Scientist: The surface this binder covers is a stretch of helices, strands and loops on a DUF2505 domain-containing protein from Salinisphaera. The binder is a 72-residue minibinder with two helices joined by a loop.

The target sequence: MKFEETYDFDYPVDVIMTMFGDESYYLRKYERLDGRSAEHIDTTQGKDEFEITVRYGFGTEEMNLPDMIRSRMPKKVDMLQTDRWDLAANKGRIDIDFEKTPANVAIDMRMKDNGGKAQMTLGFNIKVEVPMLGGRVEKAISGPLTRRVWRDLDISNEMAAEYAGK

The starting binder: DDDDDDDETLDDLYDQLVNLEMAMIALLAAAAMAGDDDDDDDDDEEIEEALDDAYESLEAIERRIEELLEES

Colleague: The structures and binding outcomes are all computational estimates, and none has been measured.

Scientist: What is the net effect of changing the binder's Asp36 to Glu? It sits in the loop without a steady target contact.

Colleague: No net effect is predicted, so the starting design remains the current lead. Glu36 lies near the target's like-charged Glu62, which probably offers it nothing.

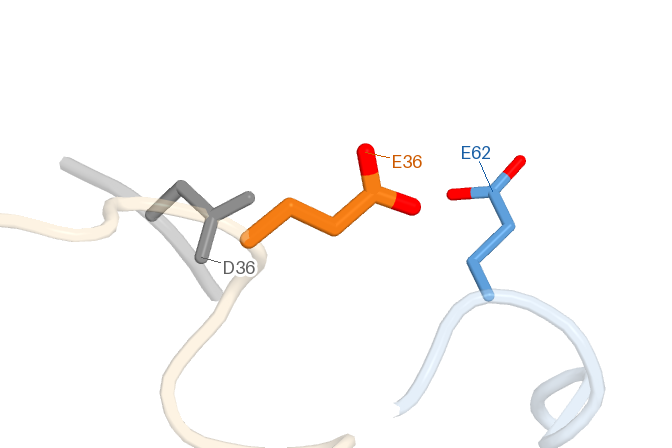
Asp36 to Glu beside target Glu62, with the old side chain gray, the new one orange and the target blue. Here and below, any dashes link polar atoms that lie close in one sampled model; the text counts only contacts that most of the models share.

Scientist: Which way does Met33 to Ile shift affinity? This first-helix methionine rests against target Phe58, Met79, Phe98 and Arg148.

Colleague: Downward, by prediction. Ile33 loses Phe58, and the binder's backbone hydrogen bonds to target Arg151 disappear. A shorter, branched side chain probably cannot match methionine's reach.

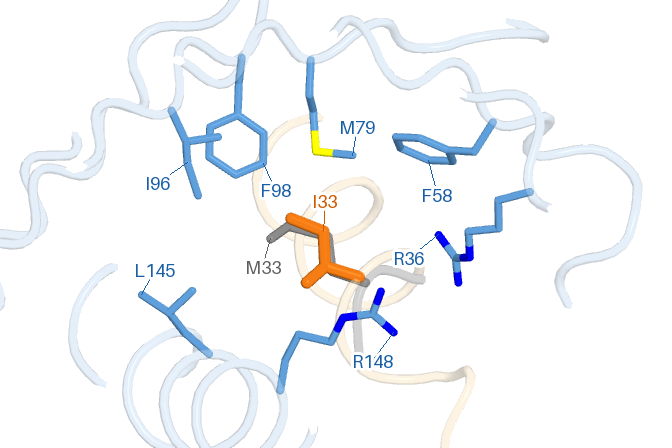
Met33 to Ile among target Phe58, Met79, Phe98 and Arg148.

Scientist: Gain, loss or wash for Met33 to Ala, Ala50 to Lys and Ser57 to Val? Met33 fills that pocket. In the second helix, Ala50 grazes target Arg136 and Ala140, and Ser57 has no steady partner.

Colleague: A large predicted loss, with no reliable placement of the binder. Emptying the pocket or bringing lysine near target Arg136 could be responsible.

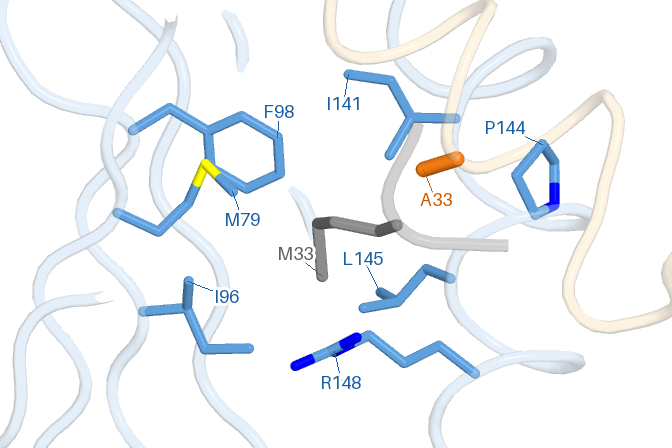
Met33 to Ala, overlaid on the earlier pose, near target Met79, Phe98 and Arg148.

Scientist: How does Ile47 to Leu affect the thermodynamic favourability of binding? This second-helix residue touches target Ala140 and Pro144.

Colleague: It is predicted to rise, making this the current lead. Leu47 keeps only Pro144, while binder Glu21, Glu46 and Glu59 gain target Met73, Lys139 and Met68 respectively, and some other contacts lapse. Leucine favors helices and may seat this one better.

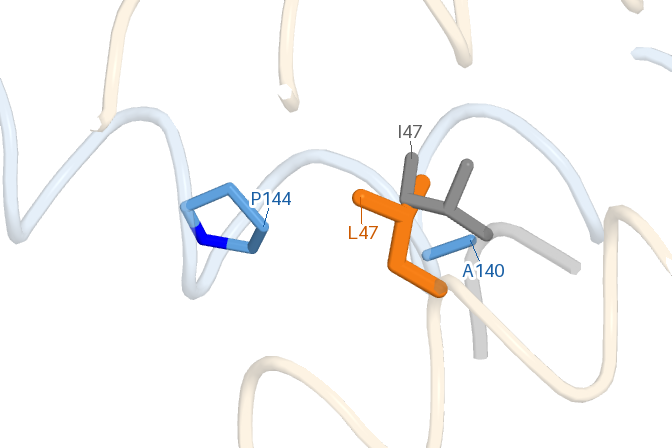
Ile47 to Leu beside target Ala140 and Pro144.

Scientist: What is the net effect of Asp37 to Asn, at a loop position with no lasting contact?

Colleague: None is predicted, so Asp37 stays. Asn37 hydrogen-bonds to target Arg147, but such a bond may do little more than replace one to water.

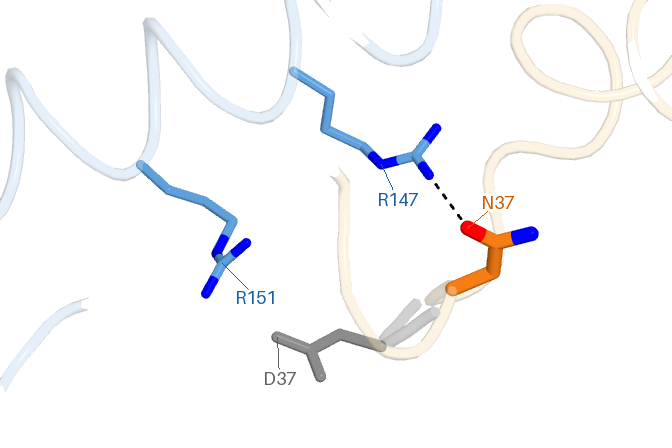
Asp37 to Asn near target Arg147 and Arg151.

Scientist: Where does affinity go with Leu27 to Val, Ala34 to Lys and Asp43 to Lys? They touch target Val137, Pro144 and Gly143 respectively, and Ala34's backbone bonds to target Arg151.

Colleague: Sharply down in the prediction, with no dependable pose. The lysines may be repelled by that arginine-rich target helix, though the smaller valine could also matter.

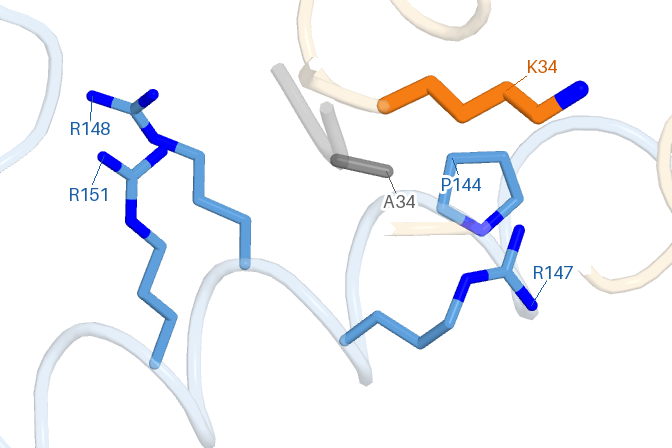
Ala34 to Lys with target Pro144, Arg147, Arg148 and Arg151.

Scientist: A quick check on Asp36 to Glu, now alongside Leu47: gain, loss or wash? Asp36 still lacks a steady partner.

Colleague: A predicted wash, and it is not kept. Glu36 finds no partner either, so the extra length probably changes little.

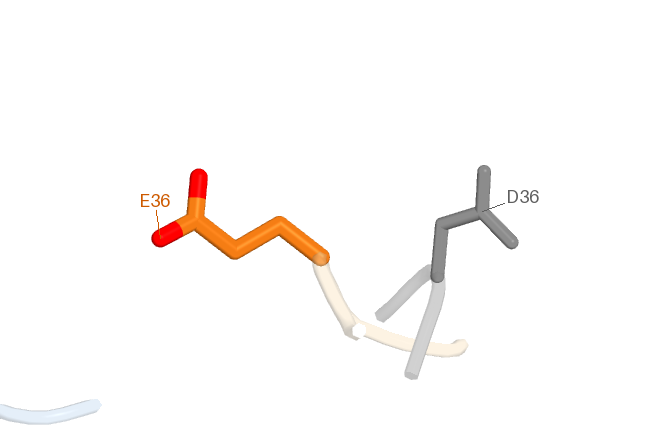
Asp36 to Glu, with no target residue close enough to draw.

Scientist: How does favourability respond to Leu17 to Met, Leu20 to Val and Leu47 to Tyr? The first-helix pair brush target Arg72 and Leu133 respectively, and Leu47 rests on target Pro144.

Colleague: Computed favourability falls. Met17 has no steady contact, Val20 meets Leu133, and Tyr47 gives up Pro144, only skimming target Ala140. Binder Met33 also loses its backbone hydrogen bonds. The ring may fit poorly, but its effect is not isolated.

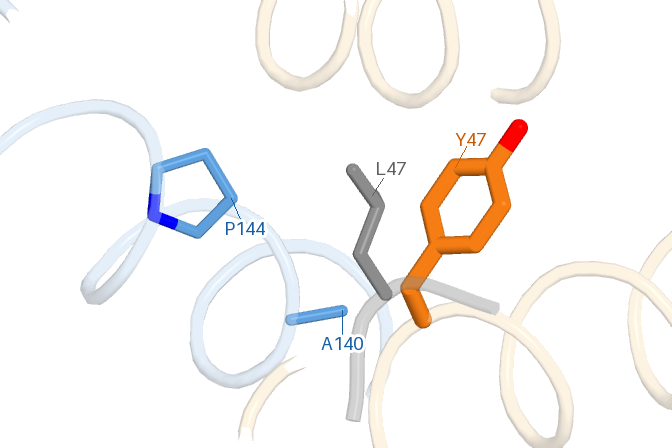
Leu47 to Tyr beside target Ala140 and Pro144.

Scientist: What is the net result of Ala32 to Lys, Met33 to Ala and Glu46 to Asp? Ala32 touches target Phe58, Met33 occupies its pocket, and Glu46 meets target Lys139 and Ala140.

Colleague: A large predicted loss. The binder sits differently, with Lys32 and Ala33 disengaged and Asp46 against target Met68. Removing methionine and adding charge beside a hydrophobic pocket probably undermines the original fit.

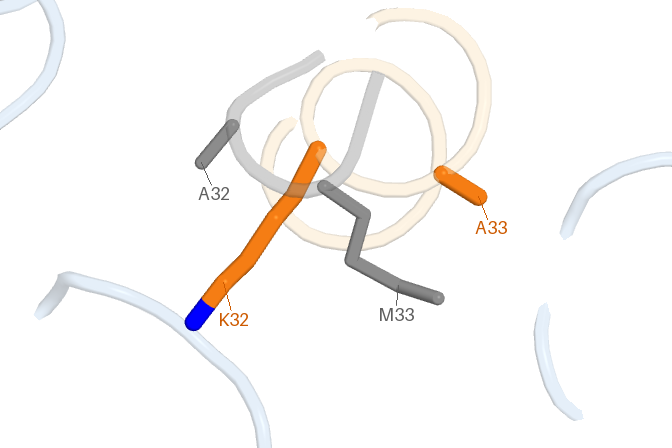
Met33 to Ala and Ala32 to Lys, with the binders superimposed and no target residue drawn.

Scientist: Which direction for Leu17 to Asn, Tyr55 to Ala and Glu59 to Arg? Leu17 grazes target Arg72. On the second helix, Tyr55 covers target Pro66 and Ile69, and Glu59 touches target Met68.

Colleague: Expected affinity drops steeply. Asn17 and Arg59 keep those partners, while Ala55 retains only Ile69. Losing aromatic cover may hurt, though the modest contact changes hardly explain so large a drop.

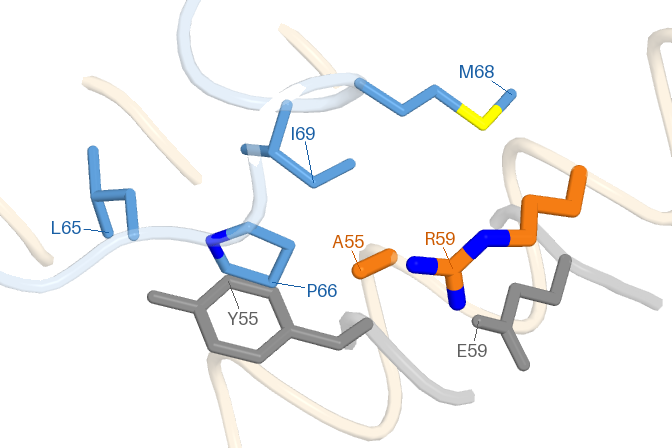
Tyr55 to Ala and Glu59 to Arg near target Pro66, Met68 and Ile69.

Scientist: Gain, loss or wash for Ala29 to Gln, Asp44 to Leu and Glu62 to Ser? First-helix Ala29 nestles against target Val77, Met79 and Phe98. The two acids form salt bridges with target Arg147 and Arg72 respectively.

Colleague: A predicted loss. Gln29 keeps its neighbors and adds hydrogen bonds to the target backbone at Asp78 and Glu99. However, both salt bridges and binder Met33's backbone bonds vanish, which probably outweighs that.

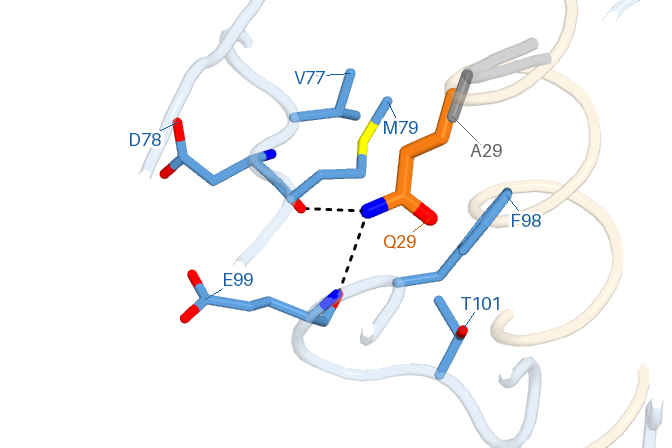
Ala29 to Gln among target Val77, Asp78, Met79, Phe98 and Glu99.

Scientist: What happens to favourability with Leu20 to Tyr, Glu21 to Ala and Met22 to Ile? In the first helix, Leu20 brushes target Leu133, Glu21 pairs with target Arg72 and touches Met73, and Met22 meets target Pro102.

Colleague: It is predicted to fall greatly, and no trustworthy pose emerges. Removing the salt bridge while reshaping its neighbors may spoil the fit.

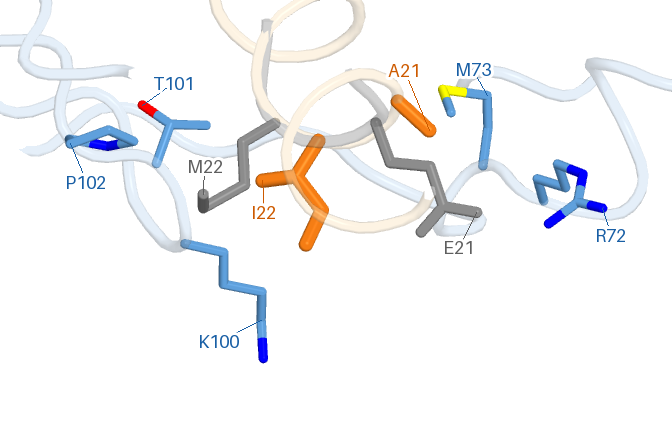
Met22 to Ile and Glu21 to Ala, overlaid on the earlier pose, near target Arg72, Met73 and Pro102.

Scientist: And the net effect of Ala32 to Gly with Asp36 to Glu? Ala32 lies against target Phe58, while Asp36 has no regular contact.

Colleague: A predicted net gain, and both edits join the current lead. Gly32 skims target Phe58 and Met63, Glu36 grazes target Glu62, and binder Ala30 and Met33 gain target Pro144. Since Glu36 alone is neutral, glycine probably matters, perhaps by giving the helix room to settle.

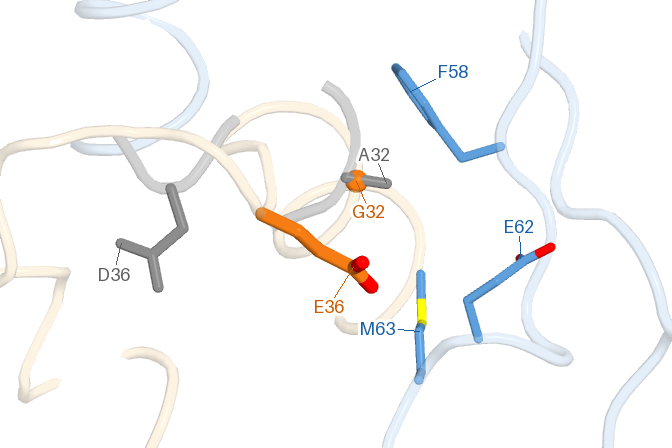
Ala32 to Gly and Asp36 to Glu near target Phe58, Glu62 and Met63.

Scientist: Which way does affinity move with Met33 to Phe, Asp53 to Glu and Glu59 to Leu? Met33 fills its pocket, Asp53 forms a salt bridge with target Arg136, and Glu59 touches target Met68.

Colleague: Far downward, as modelled. The pose changes, leaving Phe33 and Leu59 without steady partners and Glu53 against target Pro66. The rigid ring may not fit where flexible methionine does, though the other edits could contribute.

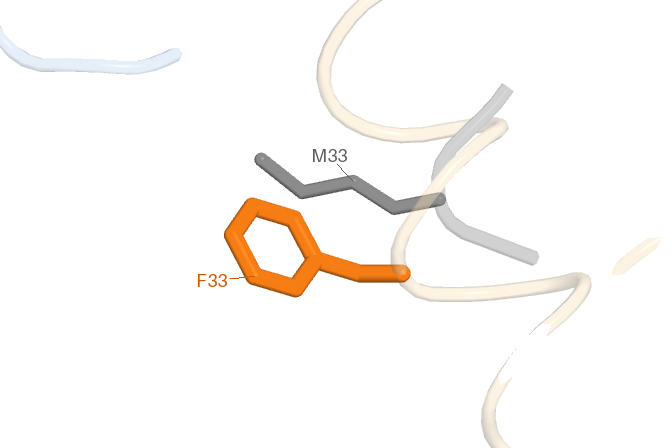
Met33 to Phe, with the binders superimposed and no target residue drawn.

Scientist: Is Ile25 to Lys a gain, loss or wash? This first-helix residue contacts target Pro74, Val77 and Thr101.

Colleague: A predicted loss. Lys25 keeps Pro74 and Thr101 but loses Val77, and neighboring binder residues shed contacts too. This largely nonpolar patch probably accommodates charge poorly.

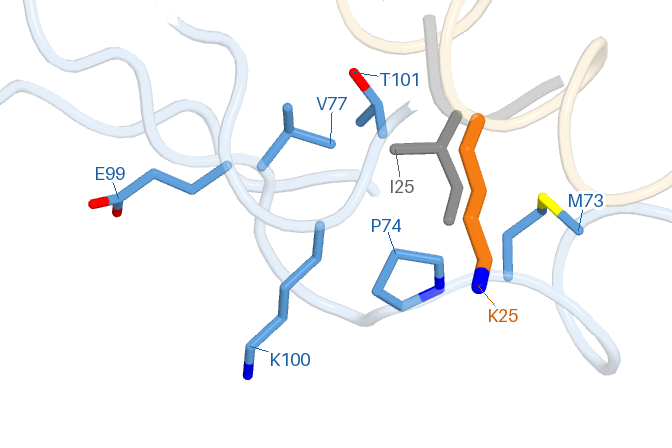
Ile25 to Lys near target Pro74, Val77 and Thr101.

Scientist: How is favourability affected by Glu36 to Asp, Glu46 to Arg and Glu59 to Pro? Glu36 grazes target Glu62, and the others touch target Lys139 and Met68 respectively.

Colleague: It goes down in the prediction. Asp36 and Pro59 have no steady contacts, and Arg46 lies against target Lys139 and Ala140. Proline may disturb the second helix, and arginine puts like charges together.

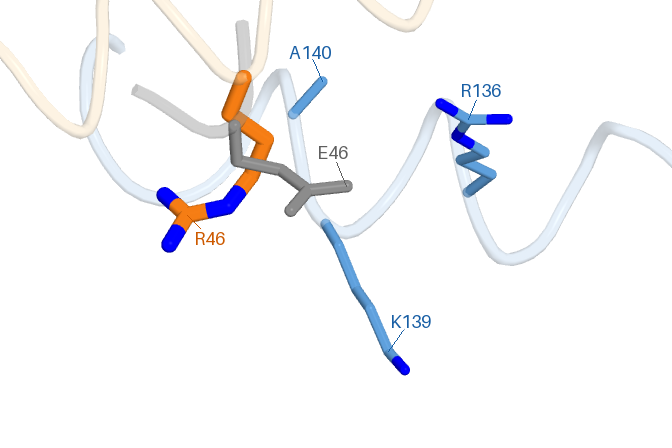
Glu46 to Arg beside target Arg136, Lys139 and Ala140.

Scientist: What is the net effect of Met24 to Ile, Ala26 to Ile and Asp37 to Asn? In the first helix, Met24 touches target Ile69 and Met73, and Ala26 touches target Thr101. Asp37 has no steady partner.

Colleague: A predicted net gain, and this becomes the current lead. Ile24 keeps the same partners, and Asn37 finds none. Ile26 reaches target Phe98, Thr101, Ala103, Val128, Val137 and Ile141. Filling that hydrophobic hollow is a plausible reason, though no variant isolates it.

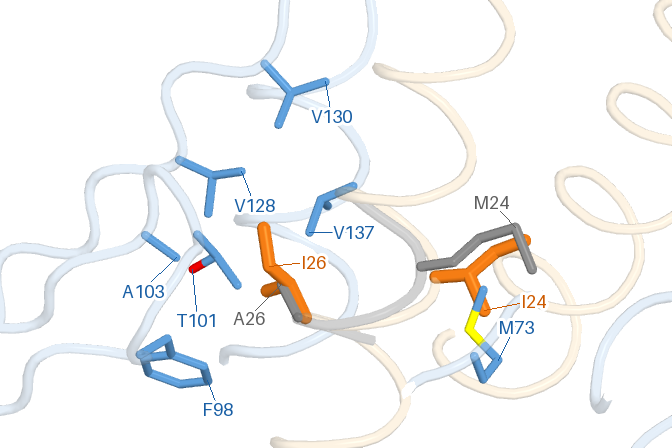
Ala26 to Ile and Met24 to Ile among target Met73, Phe98, Ala103, Val128 and Val137.

Scientist: Which direction for Asn19 to Val with Leu28 to Trp? On the first helix, Asn19 meets target Val130 and Pro131, and Leu28 meets target Met63, Leu65 and Met73.

Colleague: Downward, by prediction. Val19 keeps its partners, and Trp28 trades Met73 for target Phe58, Gly59, Thr60 and Val77. Binder Leu17, Leu20 and Glu21 lose contacts, so the bulky ring may lever the helix away.

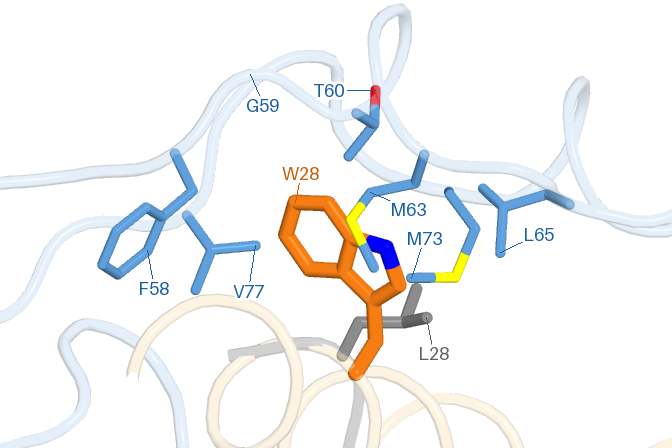
Leu28 to Trp among target Phe58, Thr60, Met63, Leu65 and Val77.

Scientist: Which design is best overall?

Colleague: The one carrying Met24 to Ile, Ala26 to Ile, Ala32 to Gly, Asp36 to Glu, Asp37 to Asn and Ile47 to Leu. It is predicted to bind far better than the start, with a confidently modelled interface.

Its sequence: DDDDDDDETLDDLYDQLVNLEMAIIILLAAAGMAGENDDDDDDDEELEEALDDAYESLEAIERRIEELLEES

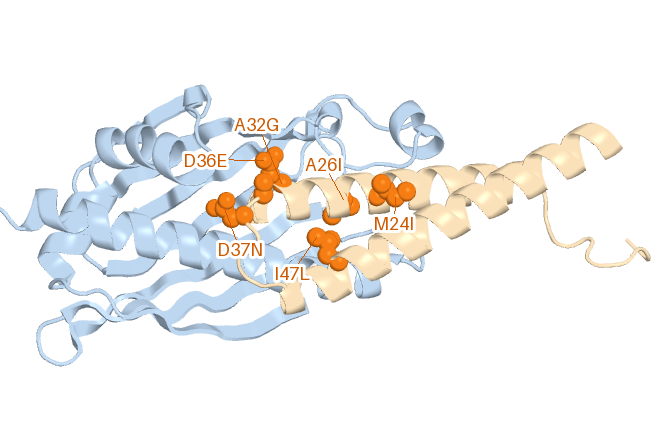
The whole complex, with the target pale blue, the binder pale orange and side chains that differ from the start as orange spheres.

Scientist: So what does this target want from a binder?

Colleague: The predictions favor a hydrophobic first helix with carefully sized side chains. That means flexible Met33 against target Phe58, Met79 and Phe98, aliphatic residues at binder positions 24 to 28, and small ones at 29 and 32. On the second helix, they favor Leu47 against target Pro144 and Tyr55 over target Pro66 and Ile69. Around that core, binder acids meet target bases: Glu21 and Glu62 with Arg72, Asp44 with Arg147, Glu46 with Lys139, and Asp53 with Arg136.

They disfavor isoleucine at binder position 33 and lysine at 25. Less certainly, because those edits come in groups, they argue against other replacements of Met33, large rings at 28 or 47, proline in the second helix, removing salt bridges, and positive charge facing the target's basic rim.